Side-chain changes in a minibinder designed against a RelE/ParE family toxin

A phenylalanine on a β-strand, in a surface otherwise rich in prolines and basic side chains, marked the site studied here. The target was a type II toxin-antitoxin system RelE/ParE family toxin from Methylocystaceae, and the binder was a 75-residue miniprotein.

Target sequence: MRQLVYSGAARRSRGELLEYLTIEMGAEALARPIVSRIEEQCSKLAEPPTILGRPCDDLSPGLRSFPFRGYATFMRYRETTLEIVNILHSRRGPDAIMSANEH

Starting binder sequence: MSEEEKQYAEVMAEFLQIQFEGIVEDTPEAGEEKVIEMLEKFLSDNLLNSGVPEEIEKFSREFIKEKVKEWRESQ

Folding the sequences together gives this model.
């Protein structure tokens, strides 16, 4: 089992996602459960000894994505950790994901 | 099945269950064949792309068929 680590960008994106969903759904009480399920999914991605997610090496070496109901978690498996690189709405392009980290 | 393989199968089942729930919520008009197609694509694209034991792949594919059959029977 790998240890789960969130990057600074992933933590910021998670907060922005909650704000976005709160506006879209009209209440934080409706948005919070969706964000919580994404967080649970991230923990489960670290559980098996194998590597999960779709390869995104063209965006960044070793990067993988995993979809959930219109959102994508971007992540990188290491020997003992799973790094959550970002969590974004899938309608945002991969370039937007990497640009958020570069600035 | 070993304890490690049981844990792996449980993770597969959990991801497939979550994806199935999202599919039926987001595309309620999808028929049985379409839901199976979407789940098998999800499996192939996201769960089977590195070193998955054959027994876990077989389990995952059977889980998809059983889940959709249960869903069809509840309709």
């Amino acid at each position: 089992m790998r240890q789960l680590v969130y990057s600074g960008a992933a933590r910021r994106s998670r907060g922005e996602l909650l704000e976005y969903l709160t506006i879209e759904m009209g209440a934080e009480a409706l948005a919070r459960p969706i964000v919580s399920r994404i967080e649970e999914q991230c923990s489960k991605l670290a559980e098996p000894p194998t590597i999960l997610g779709r390869p995104c090496d063209d965006l960044s070496p070793g990067l993988r994505s995993f979809p959930f109901r219109g959102y994508a978690t971007f992540m990188r498996y290491r020997e003992t950790t799973l790094e959550i690189v970002n969590i974004l709405h899938s309608r945002r392009g991969p370039d937007a994901i990497m640009s958020a980290n570069e600035h | 099945m070993s304890e490690e393989e049981k844990q792996y199968a449980e993770v597969m089942a959990e991801f497939l269950q979550i994806q199935f729930e999202g599919i039926v919520e987001d595309t309620p008009e999808a028929g049985e064949e379409k839901v199976i197609e979407m789940l098998e694509k999800f499996l192939s694209d996201n769960l089977l792309n590195s070193g998955v034991p054959e027994e876990i792949e077989k389990f995952s594919r059977e889980f998809i068929k059983e889940k959709v059959k249960e869903w069809r029977e509840s309709q």

The binder's first helix lay across target residues from P48 to R69, while its second helix and the following loop met the target's F66, P67 and the loop around G53. Every structure and every verdict on binding came from prediction, not measurement. Each step changed the parent sequence, meaning the best-ranked binder up to that point.

Step 1. Y8L replaced a first-helix tyrosine that lay against target P48 and T50 and hydrogen-bonded to T50. The predicted effect was strongly positive. Leucine only grazed T50, but binder I18 now reached target K44, and binder Q19 bonded to the backbone of target P67. Removing the bulky ring may have let the helix settle better. The change was kept.

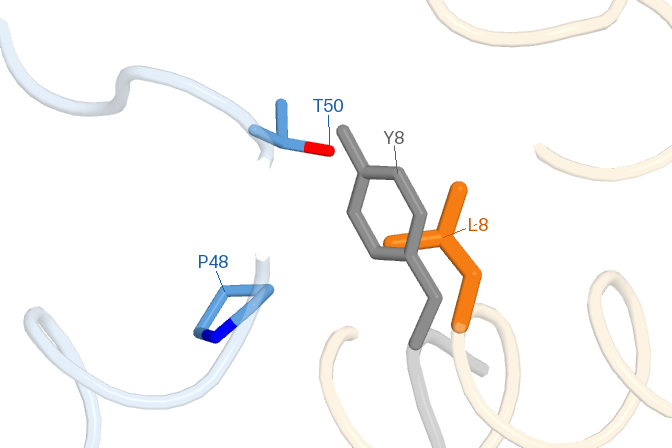
Y8L beside target P48 and T50, with the old side chain in gray, the new one in orange and target residues in blue. These views use one predicted model apiece and draw its polar contacts as dashes; the text follows the consensus of the predictions, so the two can differ.

Step 2. I18D and N49S were made together. In the first helix, I18 touched target R37, Q41, K44 and F68; in the loop, N49 hydrogen-bonded to target R64 and the G53 backbone. The pair had a positive predicted effect and was carried forward. D18 formed salt bridges with R37 and K44 and a hydrogen bond to Q41, while S49 preserved the asparagine's bonds. An acid plausibly suited this basic patch, although neither change was tested alone.

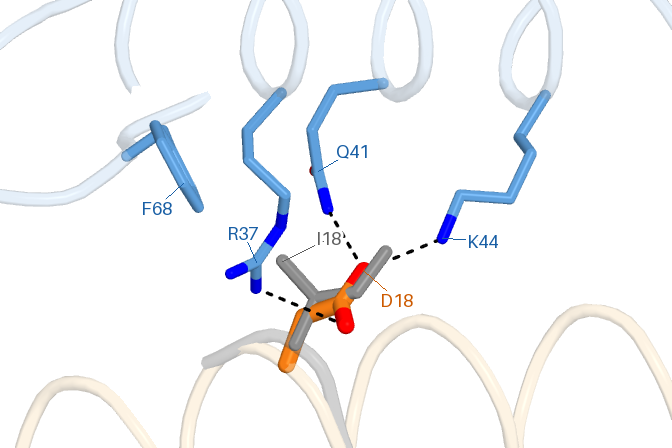
I18D with target R37, Q41, K44 and F68.

Step 3. F42L exchanged a second-helix ring that rested on target F66 and P67. The effect was predicted to be negative. Leucine reached only P67, and binder S50 lost its hydrogen bond to target R64, suggesting that the smaller side chain covered the strand less well in this background.

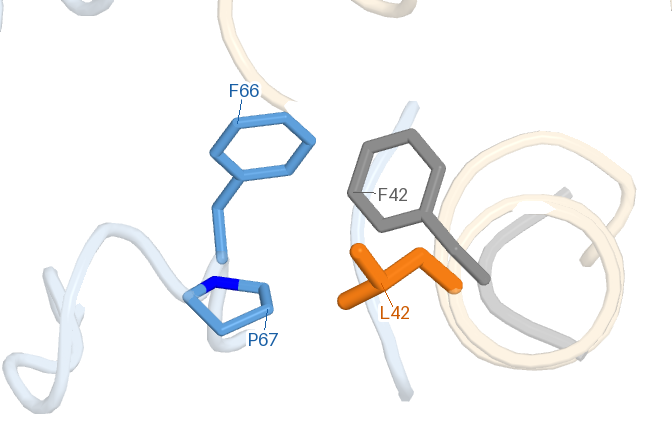
F42L with target F66 and P67.

Step 4. S50M altered a loop serine that touched target I51 and hydrogen-bonded to its backbone and to target R64. The prediction was negative. Methionine lay against both residues but bonded to neither, so nonpolar contact apparently could not make up for the hydroxyl.

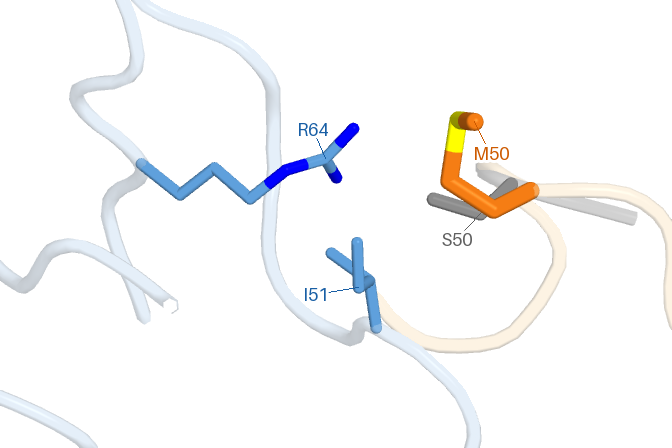
S50M beside target I51 and R64.

Step 5. D18H replaced the aspartate that engaged target R37, Q41 and K44. The predicted effect was neutral, and the parent sequence stood. Histidine leaned on R37 and hydrogen-bonded to it, which suggested that a polar partner for this arginine could serve without a negative charge.

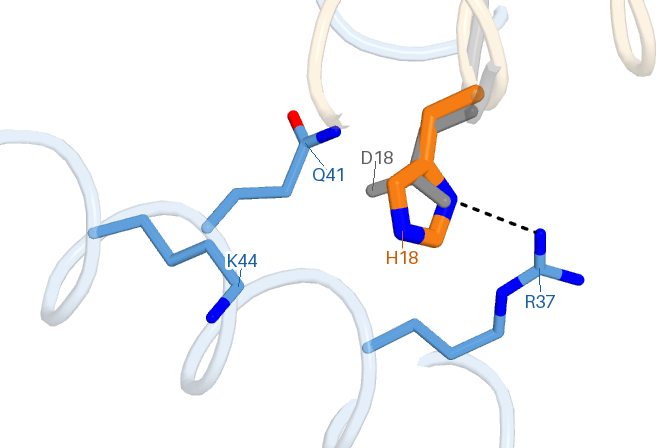
D18H with target R37, Q41 and K44.

Step 6. F15D put an acid in place of the first-helix ring seated among target Q41, K44, L45 and F66. A strongly negative predicted effect followed. The binder could no longer be placed reliably, so no new contacts could be assigned. The likely cause was the cost of burying a charge against a largely nonpolar surface.

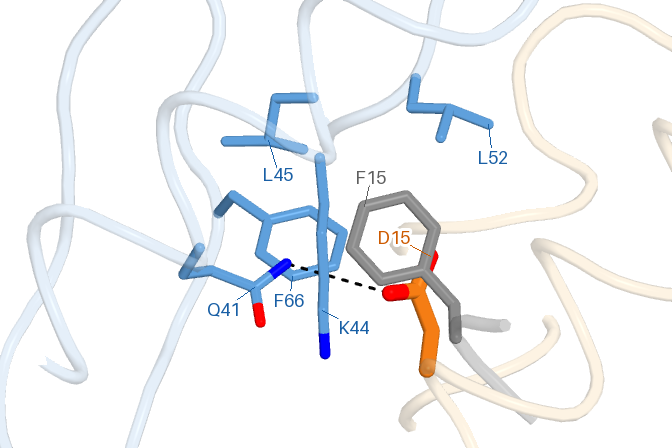
F15D among target Q41, K44, L45, L52 and F66.

Step 7. L8F returned a ring to the position where leucine touched target P48. This change was negative in the prediction. Phenylalanine contacted both P48 and T50, and binder V11 reached target E47, so the contacts alone did not explain the decline. As in step 1, leucine outranked an aromatic residue, perhaps because space was limited.

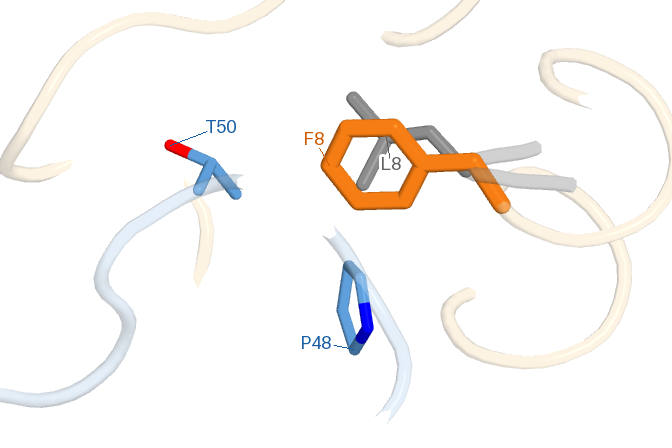
L8F beside target P48 and T50.

Step 8. F42L was combined with N46Q. Both original second-helix residues rested on target F66 and P67, and N46 also shared a backbone-to-backbone hydrogen bond with target G53. Their joint predicted effect was strongly negative. The binder shifted: L42 had no stable contact, Q46 touched G53 and F66 without the backbone bond, and binder F15 left target Q41, K44 and L45. The longer amide may have disturbed the alignment, but its share could not be separated from that of F42L.

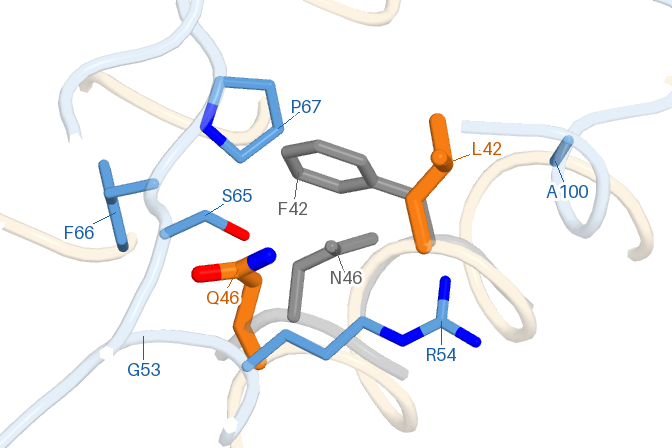
N46Q and F42L near target G53, R54, F66 and P67, with the old binder superimposed on the new pose.

Step 9. F15L substituted leucine for the ring that contacted target Q41, K44, L45 and F66. The predicted effect was positive, and this variant became the parent sequence. Leucine kept all those partners except L45. Binder Q7 gained a hydrogen bond to the target E47 backbone, and binder V11 and D18 settled against target K44 and R37, respectively. A smaller hydrophobic residue may have seated the first helix better, even though binder N46 and L47 parted from F66.

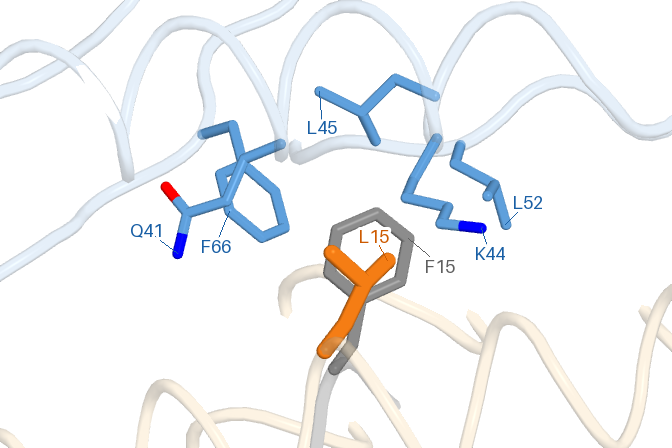
F15L among target Q41, K44, L45, L52 and F66.

Step 10. F42L was repeated in the new parent sequence, where F42 still lay on target F66 and P67. This time the prediction was essentially unchanged, and F42 was retained. Leucine again touched only P67, but binder N46 and L47 regained contact with F66. That may have offset the loss, making the cost of this change dependent on its background.

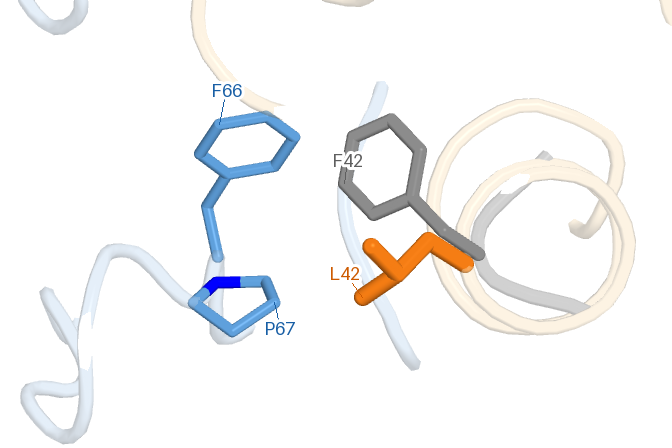
F42L beside target F66 and P67.

Step 11. Q19F removed a first-helix amide that hydrogen-bonded to the backbone of target P67. Its predicted effect was negative. The ring rested on P67 but could not supply that bond, and binder L15 and D18 lost their contacts with target Q41. A polar group probably suited this exposed backbone better.

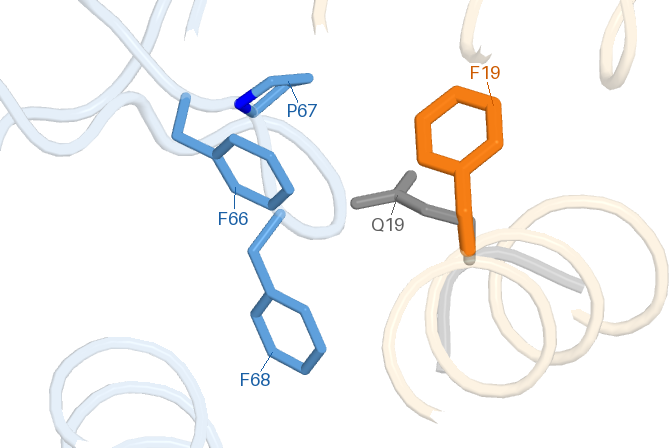
Q19F with target F66, P67 and F68.

Step 12. G22E added a side chain where a first-helix glycine only brushed target R69. The computed effect was negative. Glutamate lay along R69 and bonded to its backbone, yet binder L15, D18 and Q19 lost contacts with target Q41, R37 and P67, respectively. The added bulk may have nudged the helix away.

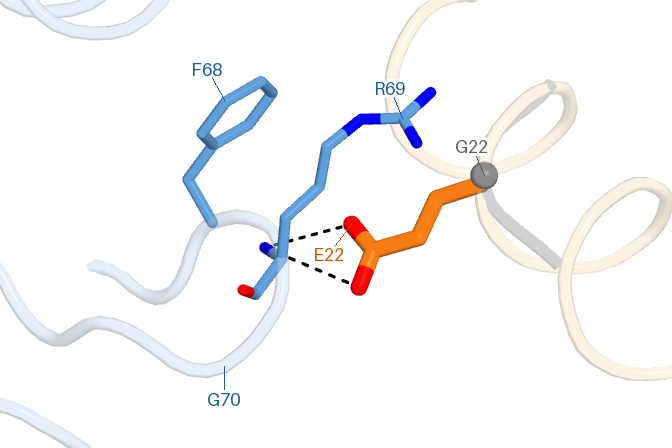
G22E near target F68, R69 and G70, with the old binder superimposed on the new pose.

Step 13. S49T added a methyl group to the loop serine that touched target P55 and hydrogen-bonded to target R64 and the G53 backbone. The predicted effect was negligible, and serine stayed. Threonine made the same contacts, presumably because it retained the hydroxyl.

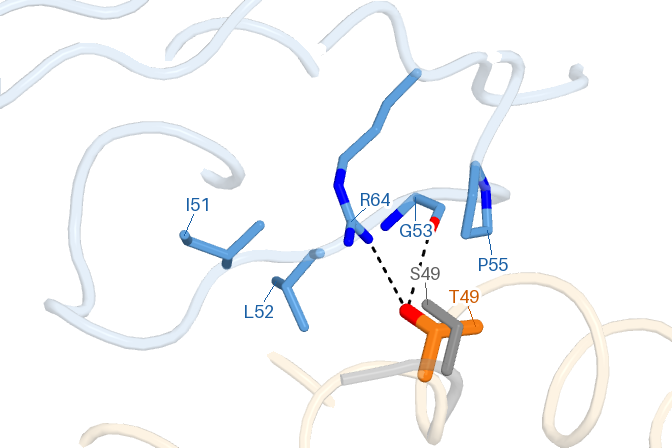
S49T with target G53, P55 and R64.

Step 14. L15Y placed a phenol where leucine met target Q41, K44 and F66. The prediction was strongly negative. Tyrosine contacted target K44, L45, L52 and F66 and bonded to the L45 backbone, but binder Q7, L8 and E14 lost contacts with target E47, T50 and K44, respectively. The longer side chain probably gained its local fit at the expense of the rest of the helix.

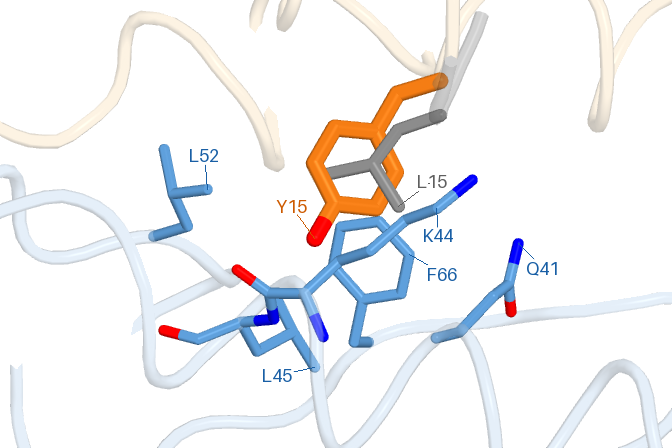
L15Y among target Q41, K44, L45, L52 and F66.

Step 15. G22Y introduced a ring at the glycine that skimmed target R69. The change had a negative predicted effect. Tyrosine lay on R69 and bonded to the target G70 backbone, while binder V11, L15 and Q19 lost contacts and binder K41 approached the like-charged target R54. Together with step 12, this suggested little room for a large residue here.

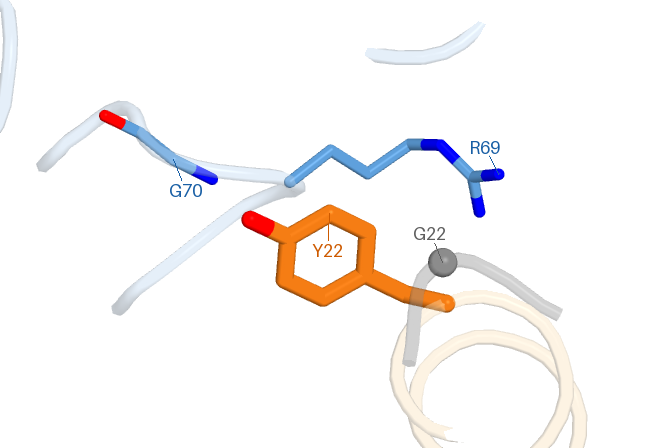
G22Y beside target R69 and G70.

Step 16. E25Q removed the charge from a first-helix glutamate resting against target R69. The result was predicted to be neutral, and the change was not adopted. Glutamine kept the contact and added a hydrogen bond to R69, so the charge appeared dispensable.

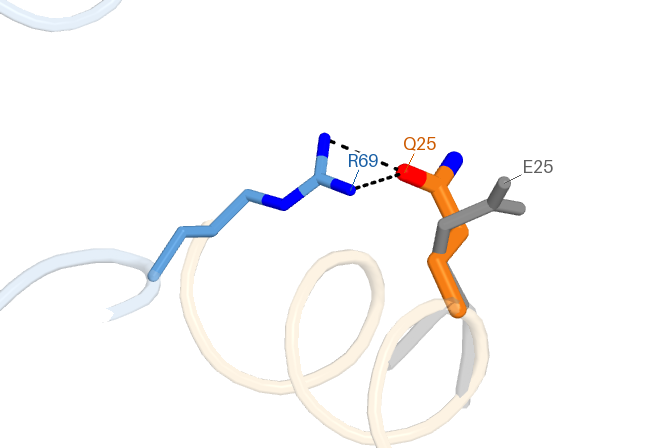
E25Q with target R69.

Step 17. V11A trimmed a first-helix valine that touched target K44 and P48. A negative effect was predicted. Alanine reached only P48, implying that the valine's branches usefully filled the space toward K44.

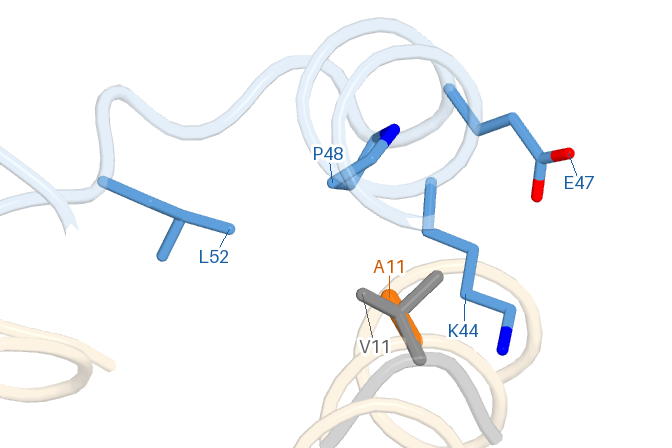
V11A among target K44, E47, P48 and L52.

Step 18. D26T replaced the first-helix aspartate that formed a salt bridge with target R69. The modelled effect was negative. Threonine found no lasting partner, and binder Q7 and D18 lost hydrogen bonds. Binder E25 formed its own salt bridge with R69, but this was apparently an insufficient substitute.

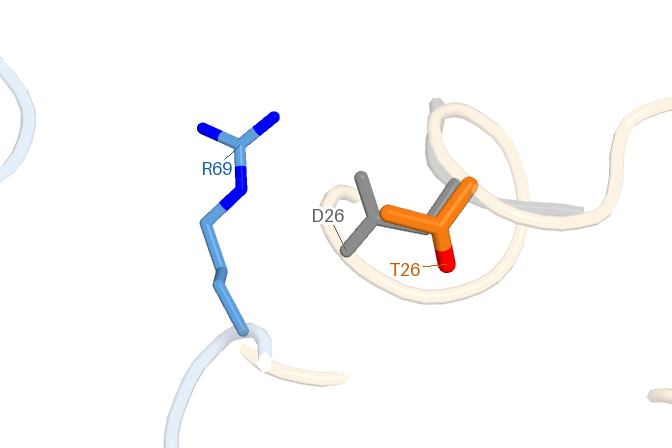
D26T with target R69.

Step 19. Q19A shortened the glutamine that bonded to the backbone of target P67. The predicted effect was negative. Alanine made no stable contact, and binder Q7, L15 and D18 also lost interactions. Since both a ring and a methyl group ranked below glutamine, its hydrogen bond probably helped position the helix.

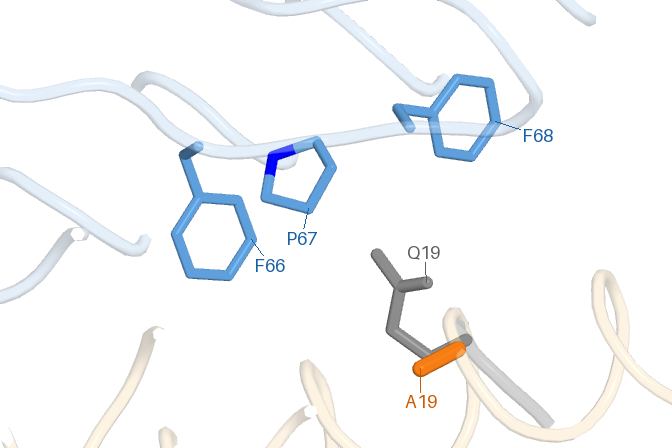
Q19A with target F66, P67 and F68.

The best design overall was that of step 9, which carried Y8L, F15L, I18D and N49S and ranked far above the starting sequence in predicted binding.

Final binder sequence: MSEEEKQLAEVMAELLQDQFEGIVEDTPEAGEEKVIEMLEKFLSDNLLSSGVPEEIEKFSREFIKEKVKEWRESQ

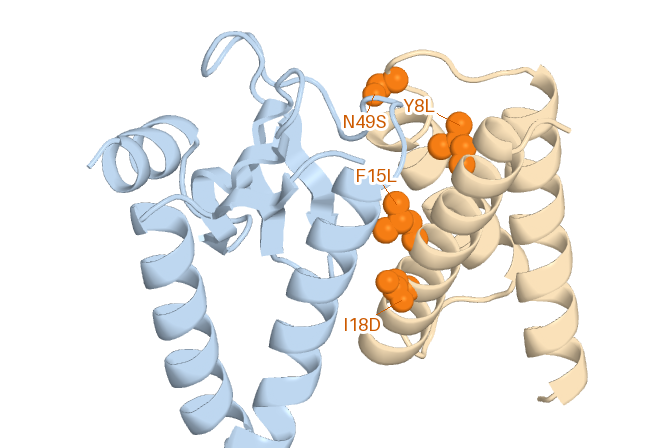
The whole final complex, with the target in pale blue, the binder in pale orange and side chains that differ from the start as orange spheres.

Against this target, the predictions favored medium-sized aliphatic residues along the binder's first helix: leucine at 8 and valine at 11 beside target P48, and leucine at 15 between target K44 and F66. Farther along, they favored polar partners: aspartate or histidine at 18 for target R37, glutamine at 19 for the target P67 backbone, and aspartate at 26 for target R69. Glycine was preferred at 22, while 25 accepted glutamate or glutamine.

In the second helix, phenylalanine at 42 covered target F66 and P67, with leucine matching it only in the L15 background, and binder N46 held the backbone of target G53. The loop was best served by small hydrogen-bonding residues, serine or threonine at 49 and serine at 50. The predictions disfavored aromatic rings at 8, aspartate or tyrosine at 15, large residues at 22, the pairing of F42L with N46Q, and loss of the polar groups at 19 and 50 or the charge at 26. Extra contacts at one position repeatedly failed to help when others along the helix were lost.